# Designing a minibinder for a PAS domain-containing protein

The target is a PAS domain-containing protein from Hyphomicrobiales.

Target sequence: MEGMFRDARLAHLFDYWRERRGNRPAPARRNIRPMEIPSILSIIHLIDVYENPLAFRHRLIGSEIIEALGRDVTGKWVDEEIYGEMAGEVFDGLAAVAWEMRPYRRLSRLDWIARPWLAMESLEMPLLDDDGRVNMILVGSSHFTVGADWGVARRLSWPITV

Starting binder: MTDAELAAEALDKRLHDIRAWSMEVGDLSLEEYKEELRAAFEVVRQELGEVDDETFSRVEERHFRAGVAEWEELYGARHR

Backbone model:
């Protein structure tokens, strides 16, 4: 797993999440303690999962992510207002995490916000409520520059077996 | 911007994130919250290398005081 991530901070976050889950499919939000990972909080954000209908809302977003996106989306829904043409893919990705109860690694271009020189590696991981349902998604996002000839598809996704 | 100003800005952002995430937990007593802030701030100090003591103390104190005030505003009434 440690060789999977481009950014070591995502490997750190994944190891932490795995440790906190114990023998459950995923940890609860209360098992994620900021004092245990203070050095990586800036690349983490937290998404609320709502049901009936399924929807996602940004609950907390780290400062490095705000800088990379150029705006603070705390409190805003995952929709076209925020993600434009990528909204469906972002939504479906979060739905997969919630439905499958397992982490995903993703690699994305940010050309949809007119930043084709910017790419993002992300790690999306479920968090459970007391009833064992996914009620939040813990996300790490690392941003890096890429050349004009970077050939990665707009978005690639890999589930992670834990 | 000077090197000192850049370091202060970086530290400010890191301590802000700690304060926000710790407040979001929601189940800490005031004393537990204070301890969490102090512990996490110290880890950041060590990981950022040698930020000078004056800069660290100034930014840390500001965030510590802000965090306590926010905790009291959000949760203080429920202890009455």
């Amino acid at each position: 797993m440690e060789g999977m991530f481009r950014d070591a901070r995502l490997a750190h976050l994944f190891d932490y999440w795995r440790e906190r889950r114990g023998n459950r499919p995923a940890p609860a939000r209360r098992n994620i303690r900021p004092m245990e990972i203070p050095s990586i909080l800036s690349i983490i954000h937290l998404i609320d999962v709502y049901e009936n209908p399924l929807a996602f809302r940004h609950r907390l977003i780290g400062s490095e992510i705000i800088e990379a996106l150029g705006r603070d989306v705390t409190g805003k829904w995952v929709d076209e207002e925020i993600y434009g043409e990528m909204a469906g893919e972002v939504f479906d990705g979060l739905a997969a995490v919630a439905w499958e109860m397992r982490p995903y690694r993703r690699l994305s271009r940010l050309d949809w916000i007119a930043r084709p020189w910017l790419a993002m590696e992300s790690l999306e991981m479920p968090l459970l409520d007391d009833d064992g349902r996914v009620n939040m998604i813990l996300v790490g996002s690392s941003h890096f520059t890429v050349g004009a000839d970077w050939g990665v598809a707009r978005r690639l996704s890999w589930p992670i077996t834990v | 911007m000077t090197d000192a100003e850049l370091a202060a800005e970086a530290l400010d952002k890191r301590l802000h994130d700690i304060r926000a995430w710790s407040m979001e937990v929601g189940d800490l007593s005031l004393e537990e919250y204070k301890e969490e802030l102090r512990a996490a701030f110290e880890v950041v100090r060590q990981e950022l290398g040698e930020v000078d003591d004056e800069t660290f103390s100034r930014v840390e104190e500001r965030h510590f005081r802000a965090g306590v005030a926010e905790w009291e505003e959000l949760y203080g009434a429920r202890h009455r």

Every structure here, and every gain, loss or tie in binding, is computed rather than measured.

## The first helix and its neighbours

Problem: In trial 1, do serine in place of Lys13 and lysine in place of Leu28 affect predicted binding? Lys13 forms a salt bridge with target Glu67, and Leu28 grazes target Arg33.

Solution: Yes, they weaken it, and the binder's placement becomes uncertain. Losing the bridge could be responsible, as could putting a positive charge near an arginine.

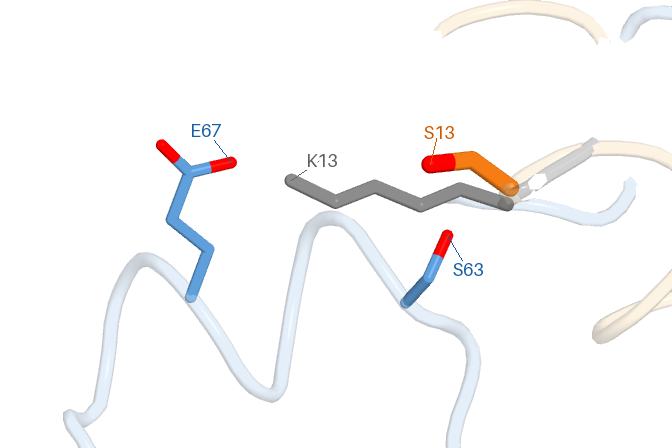
Serine in place of Lys13 near Ser63 and Glu67, with the old side chain gray, the new one orange and target residues blue. These views use one predicted model apiece and draw its polar contacts as dashes; the discussion ignores those that don't recur across predictions.

Problem: Trial 2 puts methionine in place of Arg14, valine in place of Ile18 and phenylalanine in place of Glu36. The old residues touch target Ser39, Pro38 and Leu41, and Pro34 and Met35, respectively. Is stronger binding predicted?

Solution: No, it appears comparable. Met14 brushes target Pro38 and Ser39, Val18 meets target Met35, and Phe36 finds no lasting partner. Opposing effects may cancel.

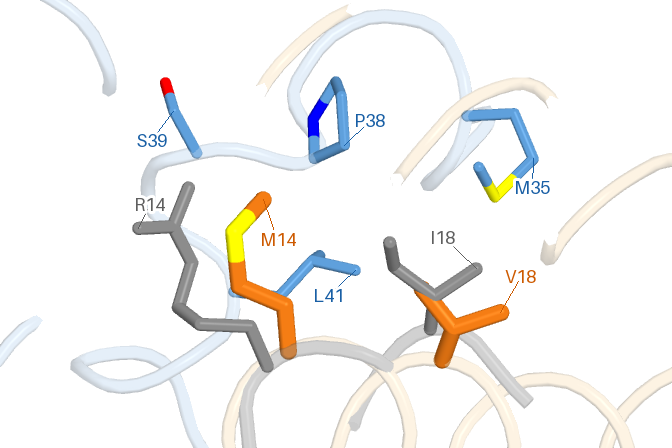
Valine in place of Ile18 and methionine in place of Arg14, with target Met35, Pro38, Ser39 and Leu41.

## The third helix

Problem: Trial 3 makes only one mutation, phenylalanine in place of Glu36, which rests on target Pro34 and Met35. Is the modelled binding tighter or looser?

Solution: Far tighter, making this the best design so far. Phe36 touches the same two nonpolar residues, which probably suit an aromatic ring better than a charge. The companion mutations in trial 2 apparently masked this benefit.

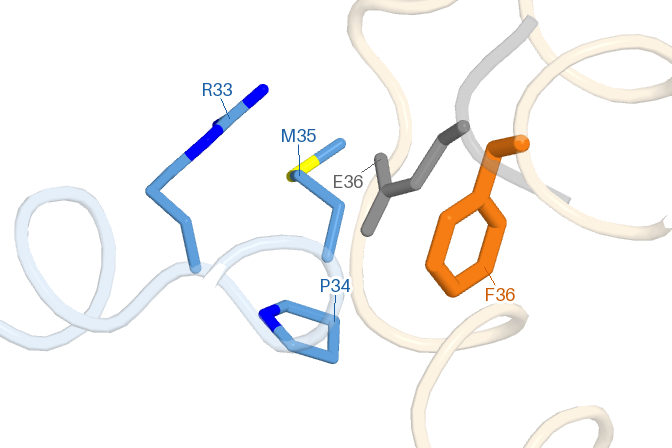
Phenylalanine in place of Glu36, with target Arg33, Pro34 and Met35.

## Polar positions along the helices

Problem: Suppose trial 4 puts alanine in place of Lys13, glutamate in place of Asp17 and glutamate in place of Ala40. Lys13 pairs with target Glu67, Asp17 hydrogen-bonds to target Ser63, and Ala40 skims target Pro38. Is a poorer binder expected?

Solution: Yes, a much poorer one, with no reliable placement. The salt bridge cannot form, and a longer acid may not fit beside Ser63, though no mutation is isolated.

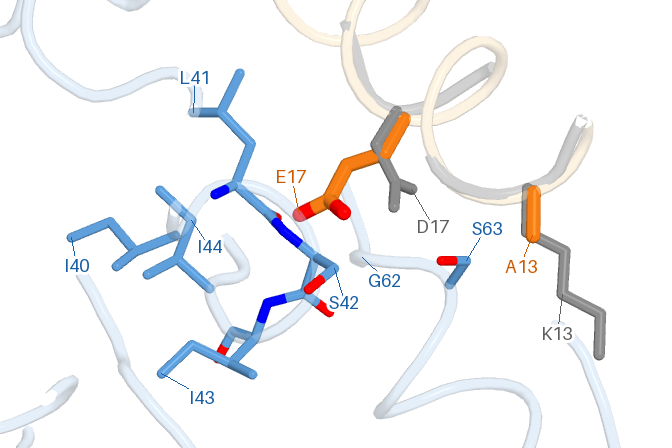
Glutamate in place of Asp17 and alanine in place of Lys13, laid onto the earlier pose, with target residues including Ser42, Gly62 and Ser63.

Problem: Trial 5 has asparagine in place of Lys13, serine in place of Asp27 and arginine in place of Glu47. The originals bond to target Glu67, Arg33 and Ser39, respectively. Would you call the predicted binding stronger or weaker?

Solution: Much weaker, and the binder's position is again unclear. Giving up two salt bridges together is a plausible cause.

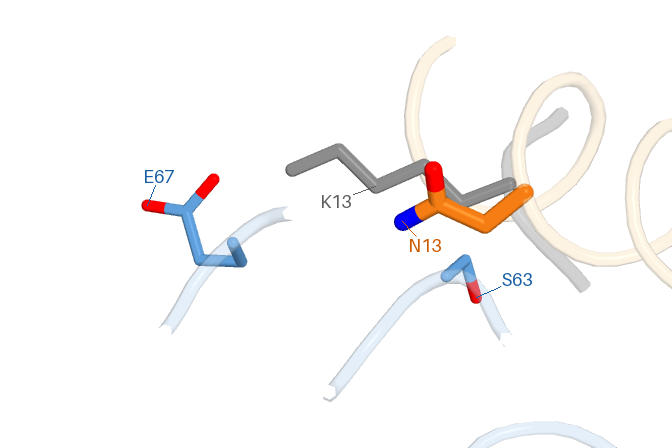
Asparagine in place of Lys13, with target Ser63 and Glu67.

Problem: What verdict does trial 6 earn for leucine in place of Glu9 and tyrosine in place of His16? Neither original holds a consistent target contact.

Solution: Strongly unfavourable; predicted binding drops. Tyr16 lightly touches target Ile61, Ile66 and Asp72, Leu9 stays clear, and binder Glu47 loses its hydrogen bond to target Ser39. These small shifts do not explain so large a loss.

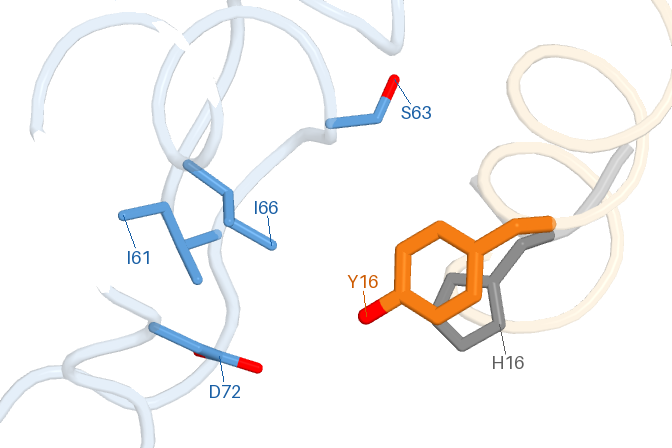
Tyrosine in place of His16, with target Ile61, Ser63, Ile66 and Asp72.

## The second helix and its surroundings

Problem: In trial 7, does phenylalanine in place of Asp27, which forms a salt bridge with target Arg33, change computed binding at all?

Solution: Yes, it weakens it greatly, leaving no dependable pose. This position may need a negative charge, or may not tolerate a bulky ring.

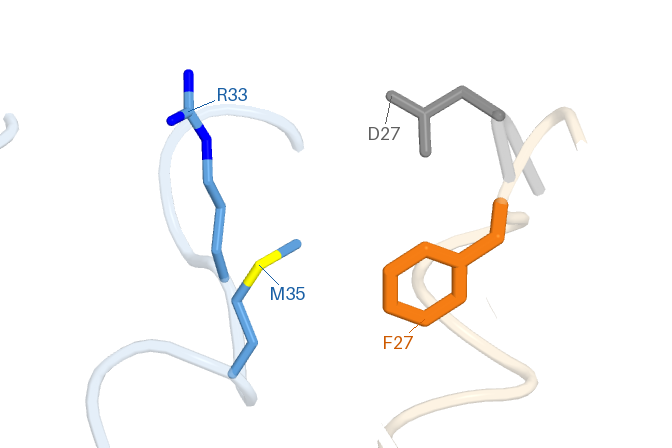
Phenylalanine in place of Asp27, with target Arg33 and Met35.

Problem: Trial 8 puts glutamate in place of Met23, Asp27 and Ala69. Only Asp27 has a regular partner, target Arg33. Is this variant predicted to bind more strongly?

Solution: Yes, far more strongly, and it becomes the best design so far. None of the new glutamates holds a target contact, so the Arg33 bridge is dispensable here. Binder His16 gains a hydrogen bond to the backbone of target Ile61, and both it and Lys13 now touch target Ser63. Extra negative charge may suit the target's nearby arginines, but no single mutation can be credited.

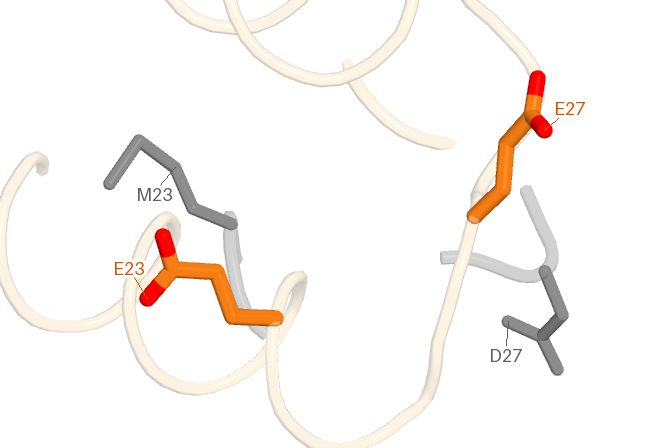
Glutamate in place of Asp27 and Met23, with the old binder laid onto the new pose and no target residue close enough to draw.

Problem: Trial 9 uses methionine in place of Ala20 and aspartate in place of both Glu24 and Phe36. Ala20 touches target Leu60, Glu24 pairs with target Arg29 and Arg59, and Phe36 covers target Pro34, Met35 and Leu41. Is modelled binding tighter or looser than for the best design so far?

Solution: Looser. Asp24 keeps both bridges, while Met20 only grazes Leu60. Asp36 pairs with target Arg33 but gives up Pro34 and Leu41, suggesting that a salt bridge cannot replace the ring's nonpolar contact.

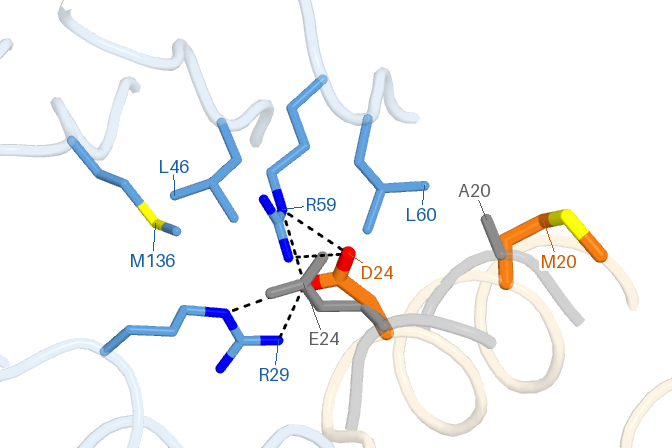
Aspartate in place of Glu24 and methionine in place of Ala20, with target Arg29, Leu46, Arg59, Leu60 and Met136.

Problem: Suppose trial 10 brings methionine in place of Arg14, which skims target Ser42, and alanine in place of Gly26, which has no target partner. Would predicted binding be poorer?

Solution: No, better, and this is now the best design so far. Met14 brushes target Pro38 and Leu41. Binder Trp21 gains target Ile32 and Ile44, and binder Glu23 pairs with target Arg29. Ala26 makes no lasting contact but may steady its helix; the two mutations' shares are unknown.

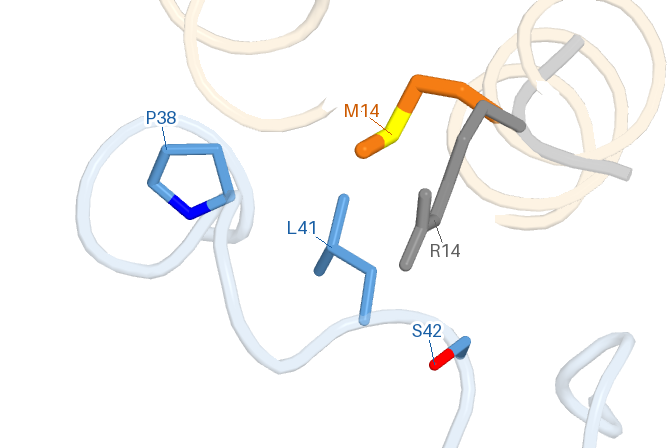
Methionine in place of Arg14, with target Pro38, Leu41 and Ser42.

## Facing target Arg29 and Pro34

Problem: Trial 11 has lysine in place of Glu24 and tyrosine in place of Phe36. Glu24 pairs with target Arg29, and Phe36 lies against target Pro34, Met35 and Leu41. Would you expect a stronger or weaker binder?

Solution: Much weaker, by prediction. Lys24 trades the bridge for a hydrogen bond to the backbone of target Ile32, and Tyr36 retains only Met35. The added hydroxyl may sit badly on this greasy patch, though lysine could contribute.

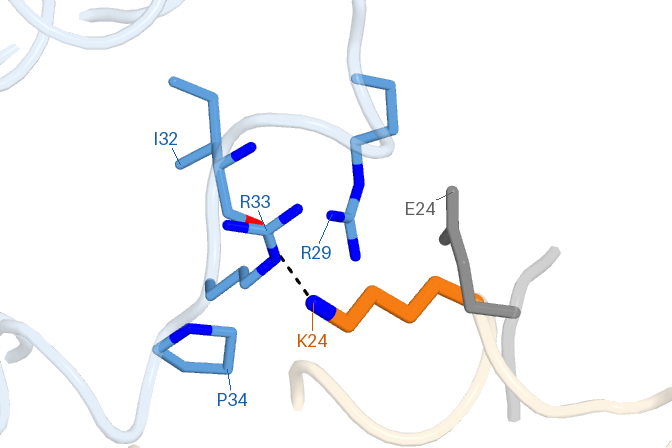
Lysine in place of Glu24, with the old binder laid onto the new pose, near target Arg29, Ile32, Arg33 and Pro34.

Problem: What is the verdict on trial 12, aspartate in place of Glu23 and glutamine in place of Glu50? Glu23 bridges target Arg29 and Arg59, while Glu50 has no regular partner.

Solution: Neutral; computed binding is flat. Asp23 keeps only the Arg59 bridge and Gln50 stays uninvolved, so one bridge from position 23 seems enough.

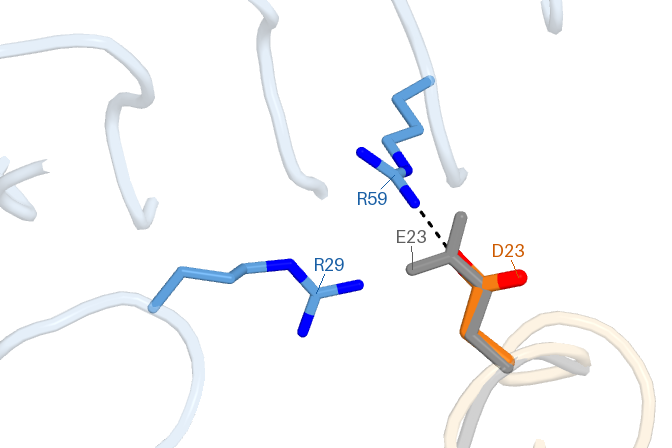
Aspartate in place of Glu23, with target Arg29 and Arg59.

Problem: In trial 13, does serine in place of Glu24, which pairs with target Arg29 and touches target Pro34, do anything to predicted binding?

Solution: Not really. Ser24 hydrogen-bonds to Arg29 and still touches Pro34, so a charge here appears optional.

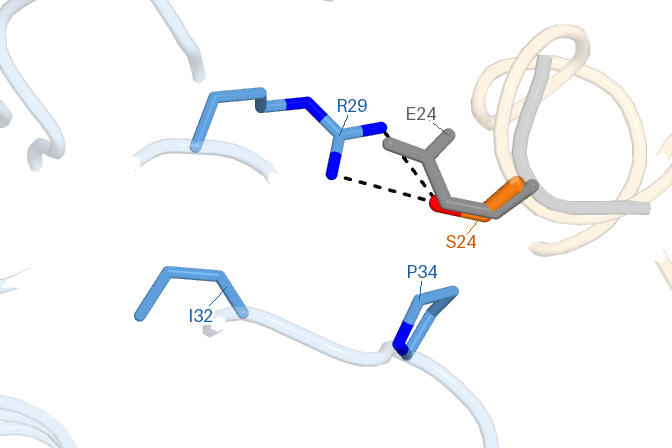
Serine in place of Glu24, with target Arg29, Ile32 and Pro34.

Problem: Trial 14 puts serine in place of Ala20, which touches target Leu60, and arginine in place of Glu24, the partner of target Arg29. Is stronger binding predicted?

Solution: No, it appears comparable. Ser20 keeps Leu60, and Arg24 touches target Pro34 without the bridge. This tolerance of positive charge points suspicion at Tyr36 in trial 11.

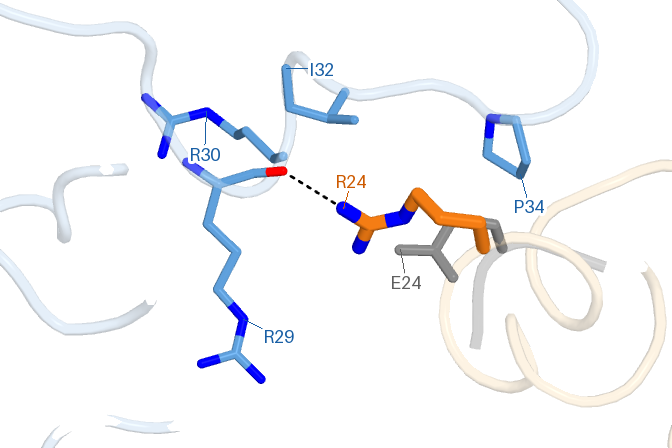
Arginine in place of Glu24, with target Arg29, Arg30, Ile32 and Pro34.

Problem: Trial 15 puts tyrosine in place of Phe36, valine in place of Ala40 and tyrosine in place of Glu47. Phe36 covers target Pro34, Met35 and Leu41, while the others graze target Pro38 and Ser39, respectively. Is modelled binding tighter or looser?

Solution: Far looser. Tyr36 keeps all three partners, Val40 presses on Pro38, and Tyr47 has none. The contacts hardly explain the drop, but both variants with Tyr36 fare badly, which again suggests an unwelcome hydroxyl.

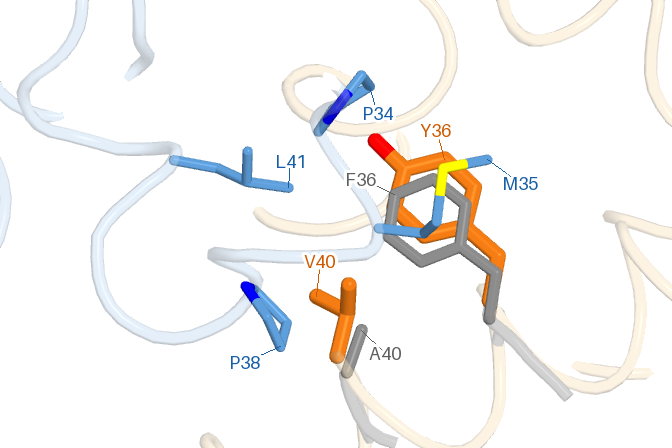
Tyrosine in place of Phe36 and valine in place of Ala40, with target Pro34, Met35, Pro38 and Leu41.

## What the target wants

The best design overall comes from trial 10. It carries Met14, Glu23, Ala26, Glu27, Phe36 and Glu69, and is predicted to bind far better than the start, with a confidently modelled interface.

Final binder: MTDAELAAEALDKMLHDIRAWSEEVAELSLEEYKEFLRAAFEVVRQELGEVDDETFSRVEERHFRAGVEEWEELYGARHR

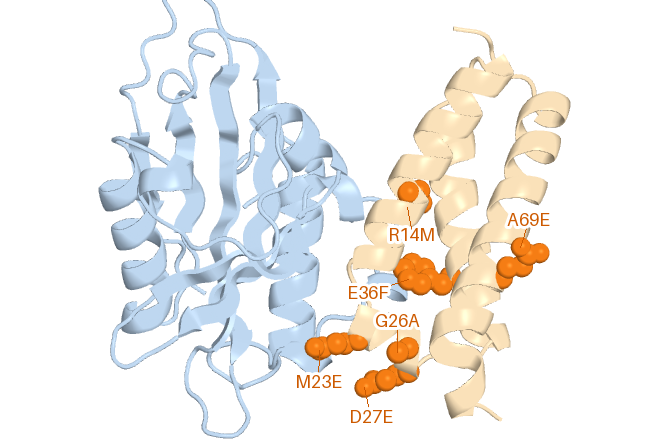
The final complex, with the target pale blue, the binder pale orange and side chains that differ from the start as orange spheres.

The predictions favor a nonpolar centre. Binder Phe36, the only mutation that helps when tested alone, covers target Pro34, Met35 and Leu41. Binder Trp21, never varied, lies against target Ile32, Pro34, Ile44, Leu46 and Leu60.

Around that centre, they favor keeping binder Lys13 for target Glu67 and Asp17 for target Ser63, although both are only changed alongside other residues. Acids at binder positions 23 and 27 suit the side bearing target Arg29, Arg33 and Arg59. Position 24 accepts varied polar side chains, and position 20 accepts alanine or serine.

They argue against phenylalanine at binder position 27 and an acid at 36 and, less certainly, against tyrosine at 36 or 16.